Interviewer: This site asks a binder to cover exposed aromatic rings while satisfying the acidic side chains, arginines and backbone groups around them. The target is a DUF992 domain-containing protein from Devosia, and the binder is an 80-residue minibinder.

Target sequence: MGSHPAQILIPALLLLVLPATAQETGWHYSPLPGEGDRAALGCALNSTPQAYACIAVRCEDDFTTGVHIHTSRQQSDAGDWAITVDKETRSFTAESAEPYGARLVGDFSWVLHNLSHGAVAYLAPEDGSAMPANHIPLDGSLYAINAALAFCAPRVSVEPIPDEGV

Starting binder: PTAEELQELAEAAESFLAEFEEYHDVLDEIKARQKEVKENPDVSEEEKAELKREMAELKKEKIRLQKKFEKVVDMARALA

How do they meet?

Designer: Binder helix 1 lies against target F63 and R155, helix 2 faces target Y29, D37 and R38, and both reach target F151. Every structure and effect here comes from comparing computed models, not from measurement. Each variant is made from the template, the best design so far.

Interviewer: Take F20Y, Y23R and K59D. Binder F20 rests on target F63, P154 and R155. Binder Y23 meets target F63 and the D61 backbone, while binder K59 pairs with target D37 and D61.

Designer: Together they are predicted to diminish binding, and no reliable pose emerges. Placing an acid beside two target acids may contribute, but the edits cannot be separated.

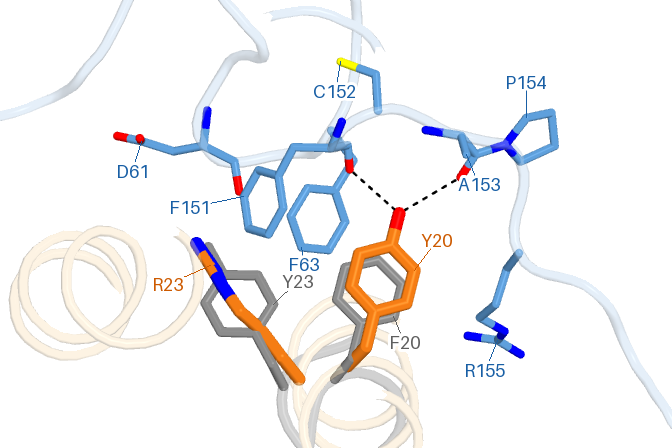
F20Y and Y23R, with old side chains gray and new ones orange, near target D61, F63, F151 and R155 in blue. Dashes in these pictures mark polar contacts in a single prediction; some don't hold up in repeat predictions, and the text doesn't count them.

Interviewer: What about I63A, Q66F and F69Y? Binder I63 touches target G36, binder Q66 hydrogen-bonds to target Y29 and touches F151, and binder F69 covers target A150 and F151.

Designer: This set is also predicted to diminish binding. The binder's placement is too uncertain for contacts to explain why, and the starting design remains the template.

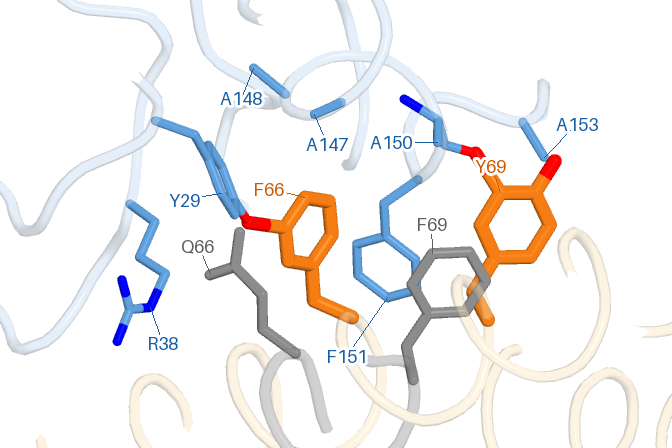
Q66F and F69Y near target Y29, R38, A150 and F151.

Interviewer: Y23F removes the hydroxyl from the helix 1 tyrosine that contacts target F63 and hydrogen-bonds to the D61 backbone. What follows?

Designer: It is predicted to boost binding greatly and becomes the template. The pose shifts, with binder F23 against target F63 and F151. Binder F20 trades target F63 and R155 for A150, binder H24 bonds to the target A150 backbone, and binder D25 pairs with target R155. Losing the hydroxyl probably lets the helix settle differently on this nonpolar patch.

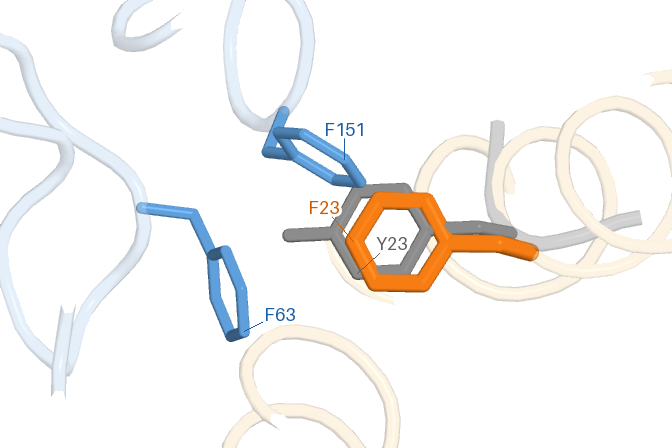
Y23F beside target F63 and F151, with the old binder laid onto the new pose.

Interviewer: Now K31R, K62R and E70M. Binder K31 bonds to the target C152 backbone. Binder K62 pairs with target D37, bonds to the C59 backbone and touches F151. Binder E70 touches target Y29 and pairs with R38.

Designer: The combination is predicted to boost binding, so all three carry forward. Binder R31 adds a bond to the target F63 backbone. Binder R62 adds one to the target E60 backbone and lies against C59 and F63. Binder M70 rests on target Y29 and R38, without the salt bridge. Arginine's broad hydrogen-bonding group may help, though no edit is isolated.

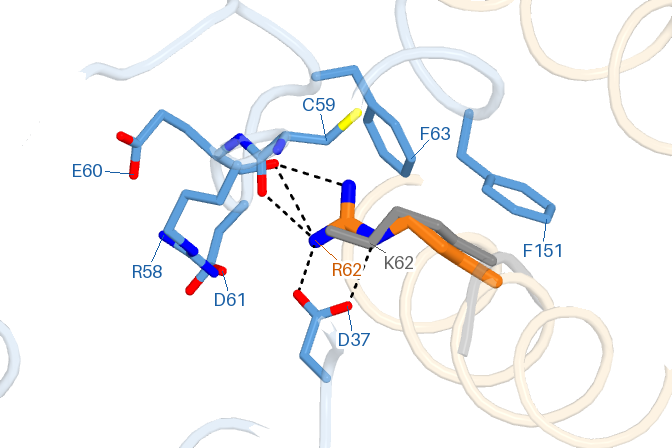
K62R among target D37, C59, E60, F63 and F151.

Interviewer: Consider D25E, R31A and L58H. Binder D25 pairs with target R155, binder R31 bonds to the target backbone at F63 and C152, and binder L58 leans on target F63.

Designer: Predicted binding is about the same, and the template stays. The salt bridge and backbone bonds disappear, while binder H58 still meets target F63. Those links may be dispensable, or offset by new contacts from binder H24 and L27 to target F151 and A153.

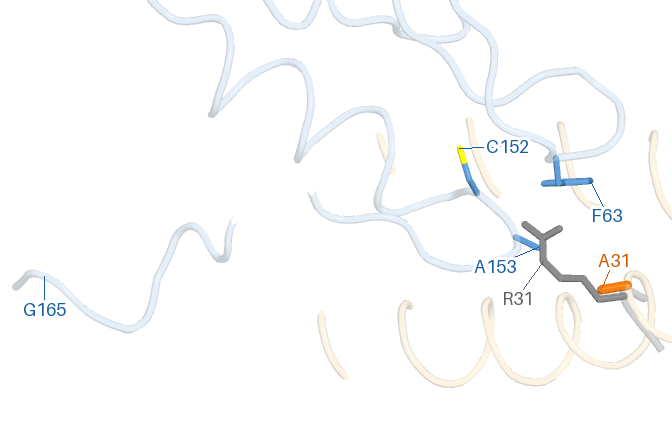
R31A near target F63, C152 and A153.

Interviewer: And D25R, I63M and F69Y? Binder D25 has its bridge to target R155, binder I63 now sits on target E35 and D37, and binder F69 on target Y29.

Designer: These are predicted to diminish binding sharply. Binder R25 has no stable partner, M63 moves to target G36, and binder Y69 stays on target Y29. Binder D28 also loses its bridge to target R155, and binder R31 its backbone bonds. Charge reversal or altered packing could each disturb the fit.

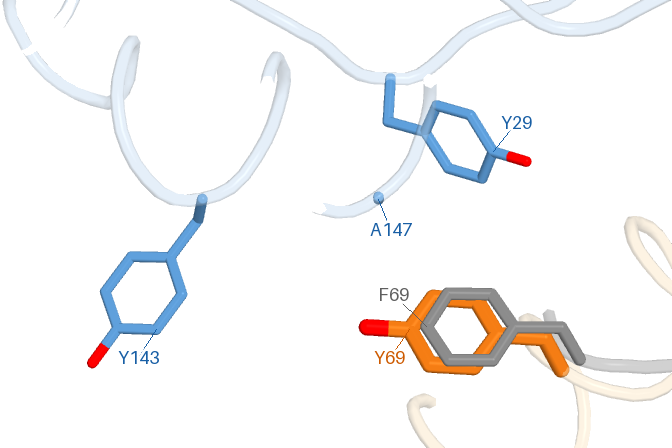
F69Y near target Y29, Y143 and A147.

Interviewer: I63L alone moves a branch in the helix 2 side chain touching target E35 and D37. Does that matter?

Designer: It is predicted to diminish binding. Leucine keeps only target D37, suggesting that isoleucine's shape suits this edge of the site.

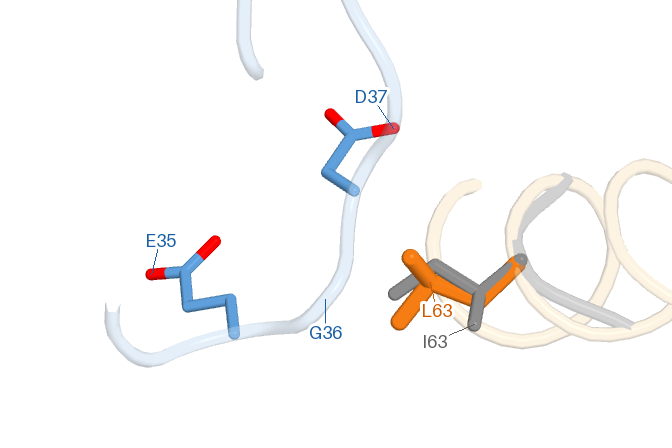
I63L beside target E35, G36 and D37, with the old binder laid onto the new pose.

Interviewer: What of F20L, replacing the helix 1 ring on target A150 and F151?

Designer: The prediction is diminished binding. Leucine retains target F151 but not A150, and binder D25 and D28 lose their bridges to target R155. The ring may help hold this stretch of helix in position.

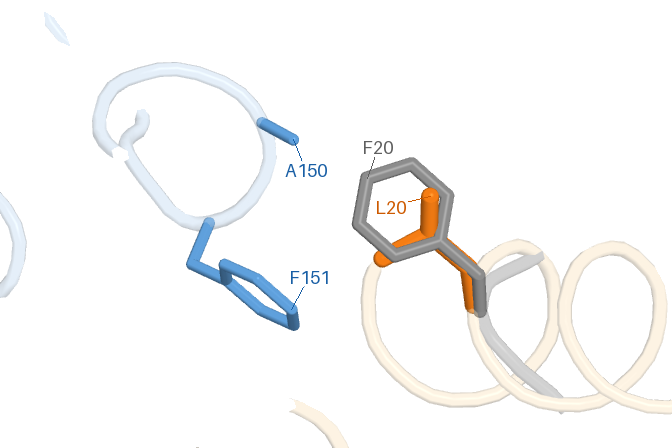
F20L beside target A150 and F151, with the old binder laid onto the new pose.

Interviewer: Next come F20W, M55I and K59P. Binder F20 covers target A150 and F151, binder M55 touches target D62 and F63, and binder K59 pairs with target E35 and D61.

Designer: They are predicted to diminish binding severely. Binder W20 gains contacts, but I55 only grazes the target, and binder P59 cannot form salt bridges. Proline also tends to disrupt helices, making it a plausible but unproven cause.

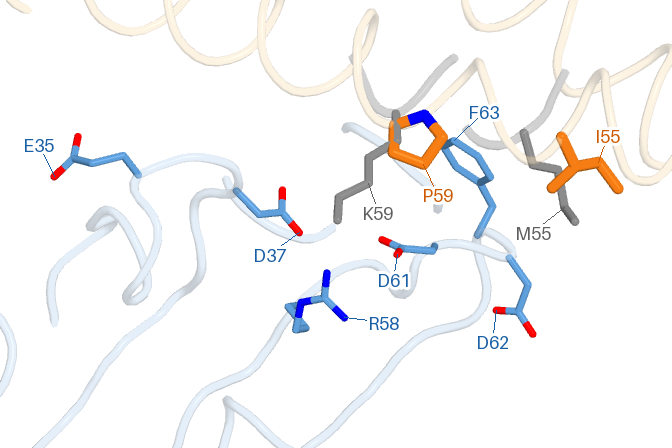
K59P and M55I near target E35, D61, D62 and F63.

Interviewer: How about L58V, R62Y and I63V? Binder L58 touches target F63, and binder I63 target E35 and D37. Binder R62 links target D37 with the C59 and E60 backbone.

Designer: Predicted binding is greatly diminished. Binder Y62 still lies against target C59, F63 and F151 but loses arginine's polar links. Binder V58 keeps its contact, while V63 scarcely reaches target D37. Packing alone may be insufficient at binder position 62, although the valines could share the blame.

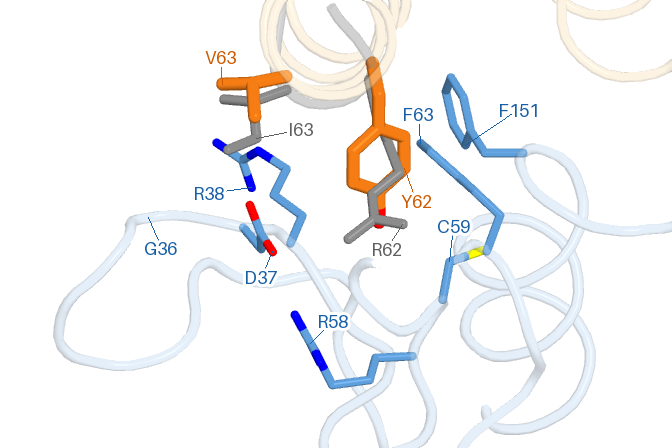
R62Y and I63V near target D37, C59, F63 and F151.

Interviewer: Then H24R, I63R and Q66Y? Binder H24 bonds to the target A150 backbone and touches R155. Binder I63 meets target E35 and D37, and binder Q66 bonds to target D37 and the R38 backbone.

Designer: This variant is predicted to diminish binding strongly. Binder Y66 packs broadly and R24 finds new backbone partners, but R24 sits near the like charge of target R155, and binder R63 shifts to target G36. Repulsion and lost hydrogen bonding to target D37 may outweigh the gains.

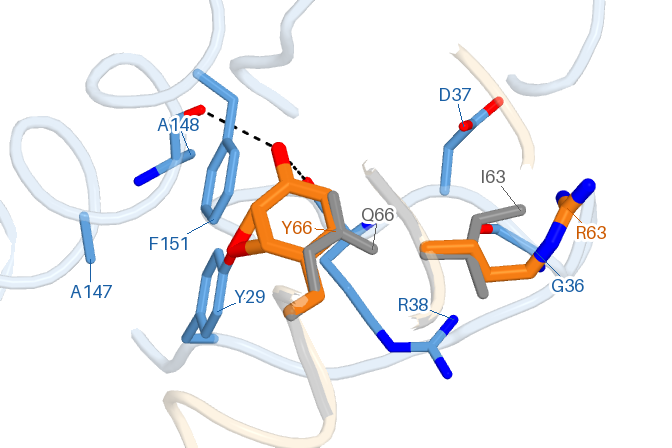
Q66Y and I63R near target Y29, G36, D37, R38 and F151, with the old binder laid onto the new pose.

Interviewer: L65Y puts a ring where a helix 2 leucine touches target F151. What happens?

Designer: That edit is predicted to diminish binding. Tyrosine still meets target F151, while binder I63 loses target E35. The extra bulk may fit less well, but the contacts give no clear explanation.

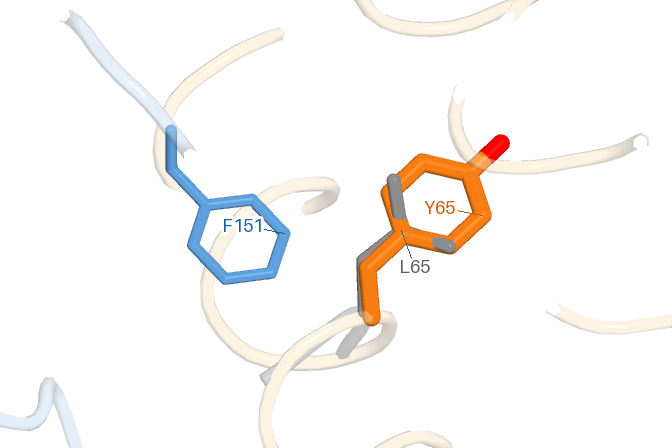
L65Y beside target F151.

Interviewer: And F69Y by itself, on the ring resting against target Y29?

Designer: Binding is predicted to stay about level, so the template keeps F69. The contact persists, suggesting that the hydroxyl is tolerated and that the earlier loss with D25R and I63M owes more to those edits.

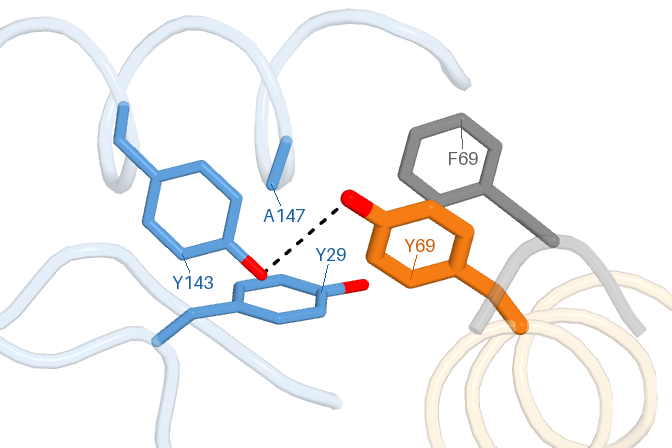
F69Y alone near target Y29, Y143 and A147.

Interviewer: V73Q changes a helix 2 valine that only brushes target Y143. How does it fare?

Designer: It is predicted to diminish binding greatly, even though glutamine gains a hydrogen bond to target Y143. The contacts do not account for this loss.

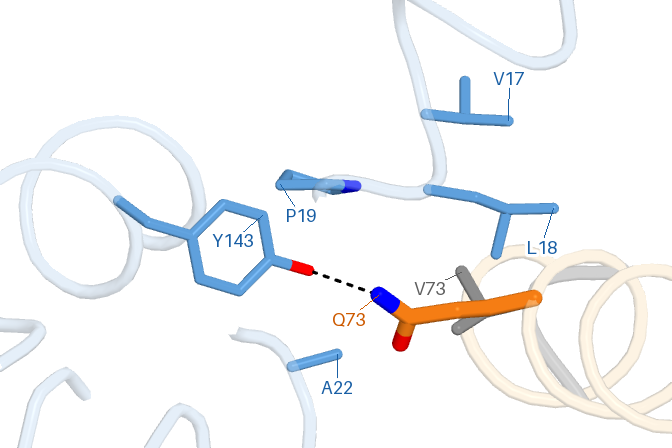
V73Q near target V17, L18, P19, A22 and Y143, with the old binder laid onto the new pose.

Interviewer: What does D25M do, replacing an acid paired with target R155?

Designer: It leaves predicted binding essentially unchanged and is not carried forward. Methionine hardly reaches target R155, but binder E21 takes up a bridge to it, perhaps compensating.

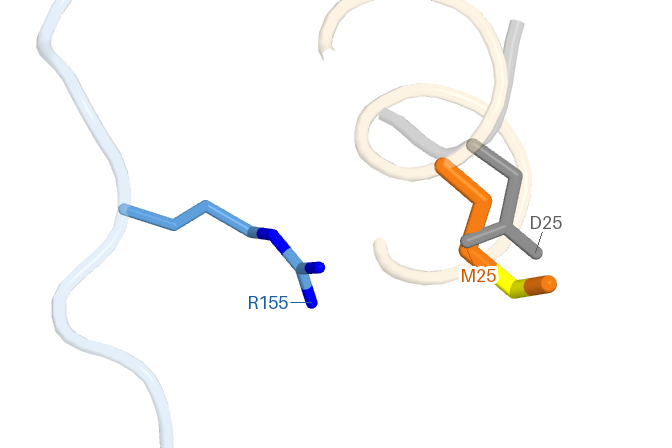
D25M beside target R155.

Interviewer: And F23L, at the helix 1 ring touching target F63 and F151?

Designer: Little change in binding is predicted, and the template stands. Leucine only skims target F151, while binder L27 gains contact with target C152. The benefit of Y23F may therefore owe more to removing the hydroxyl than to having a ring.

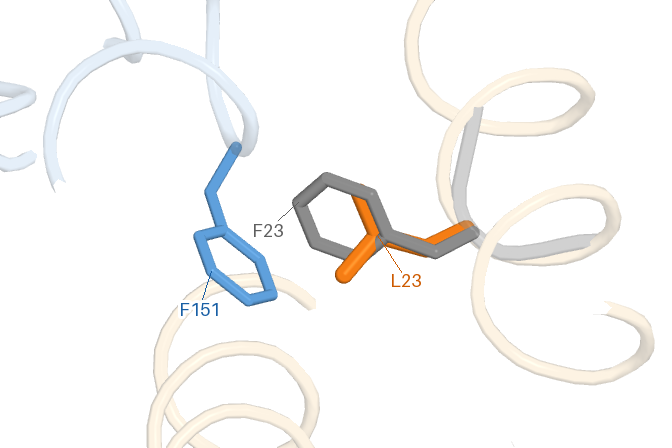
F23L beside target F151, with the old binder laid onto the new pose.

Interviewer: Which design comes out best overall?

Designer: The one carrying Y23F, K31R, K62R and E70M. Together these edits are predicted to boost binding greatly over the start, with a confidently modelled interface.

Final binder: PTAEELQELAEAAESFLAEFEEFHDVLDEIRARQKEVKENPDVSEEEKAELKREMAELKKERIRLQKKFMKVVDMARALA

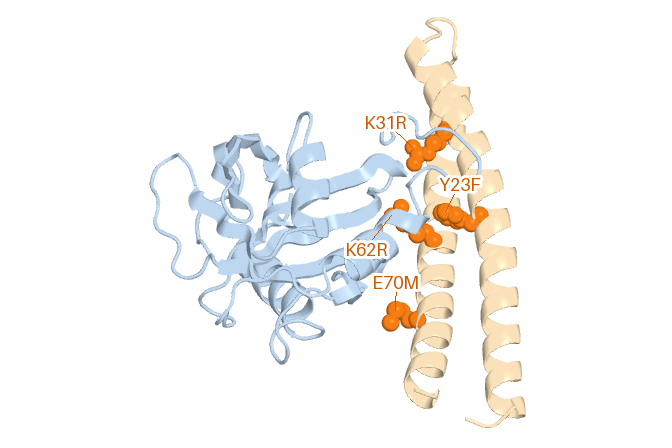
The final complex, with the target pale blue, the binder pale orange and side chains that differ from the start as orange spheres.

Interviewer: So what does this target want from a binder?

Designer: The predictions favor nonpolar cover for target F63 and F151, with phenylalanine at binder position 20, phenylalanine or leucine at 23, and leucine at 65. Around that core, they favor binder I63 against target E35 and D37, and valine at binder position 73.

Evidence from combined edits also supports binder K59 and R62 facing the target's acids, Q66 supplying hydrogen bonds, and M70 against target Y29 and R38. Binder positions 25, 31 and 69 appear more forgiving.

The predictions disfavor tyrosine at binder positions 23 and 65, leucine at 20 and 63, and glutamine at 73. Less certainly, they argue against an acid or proline at 59 and added positive charge near target R155.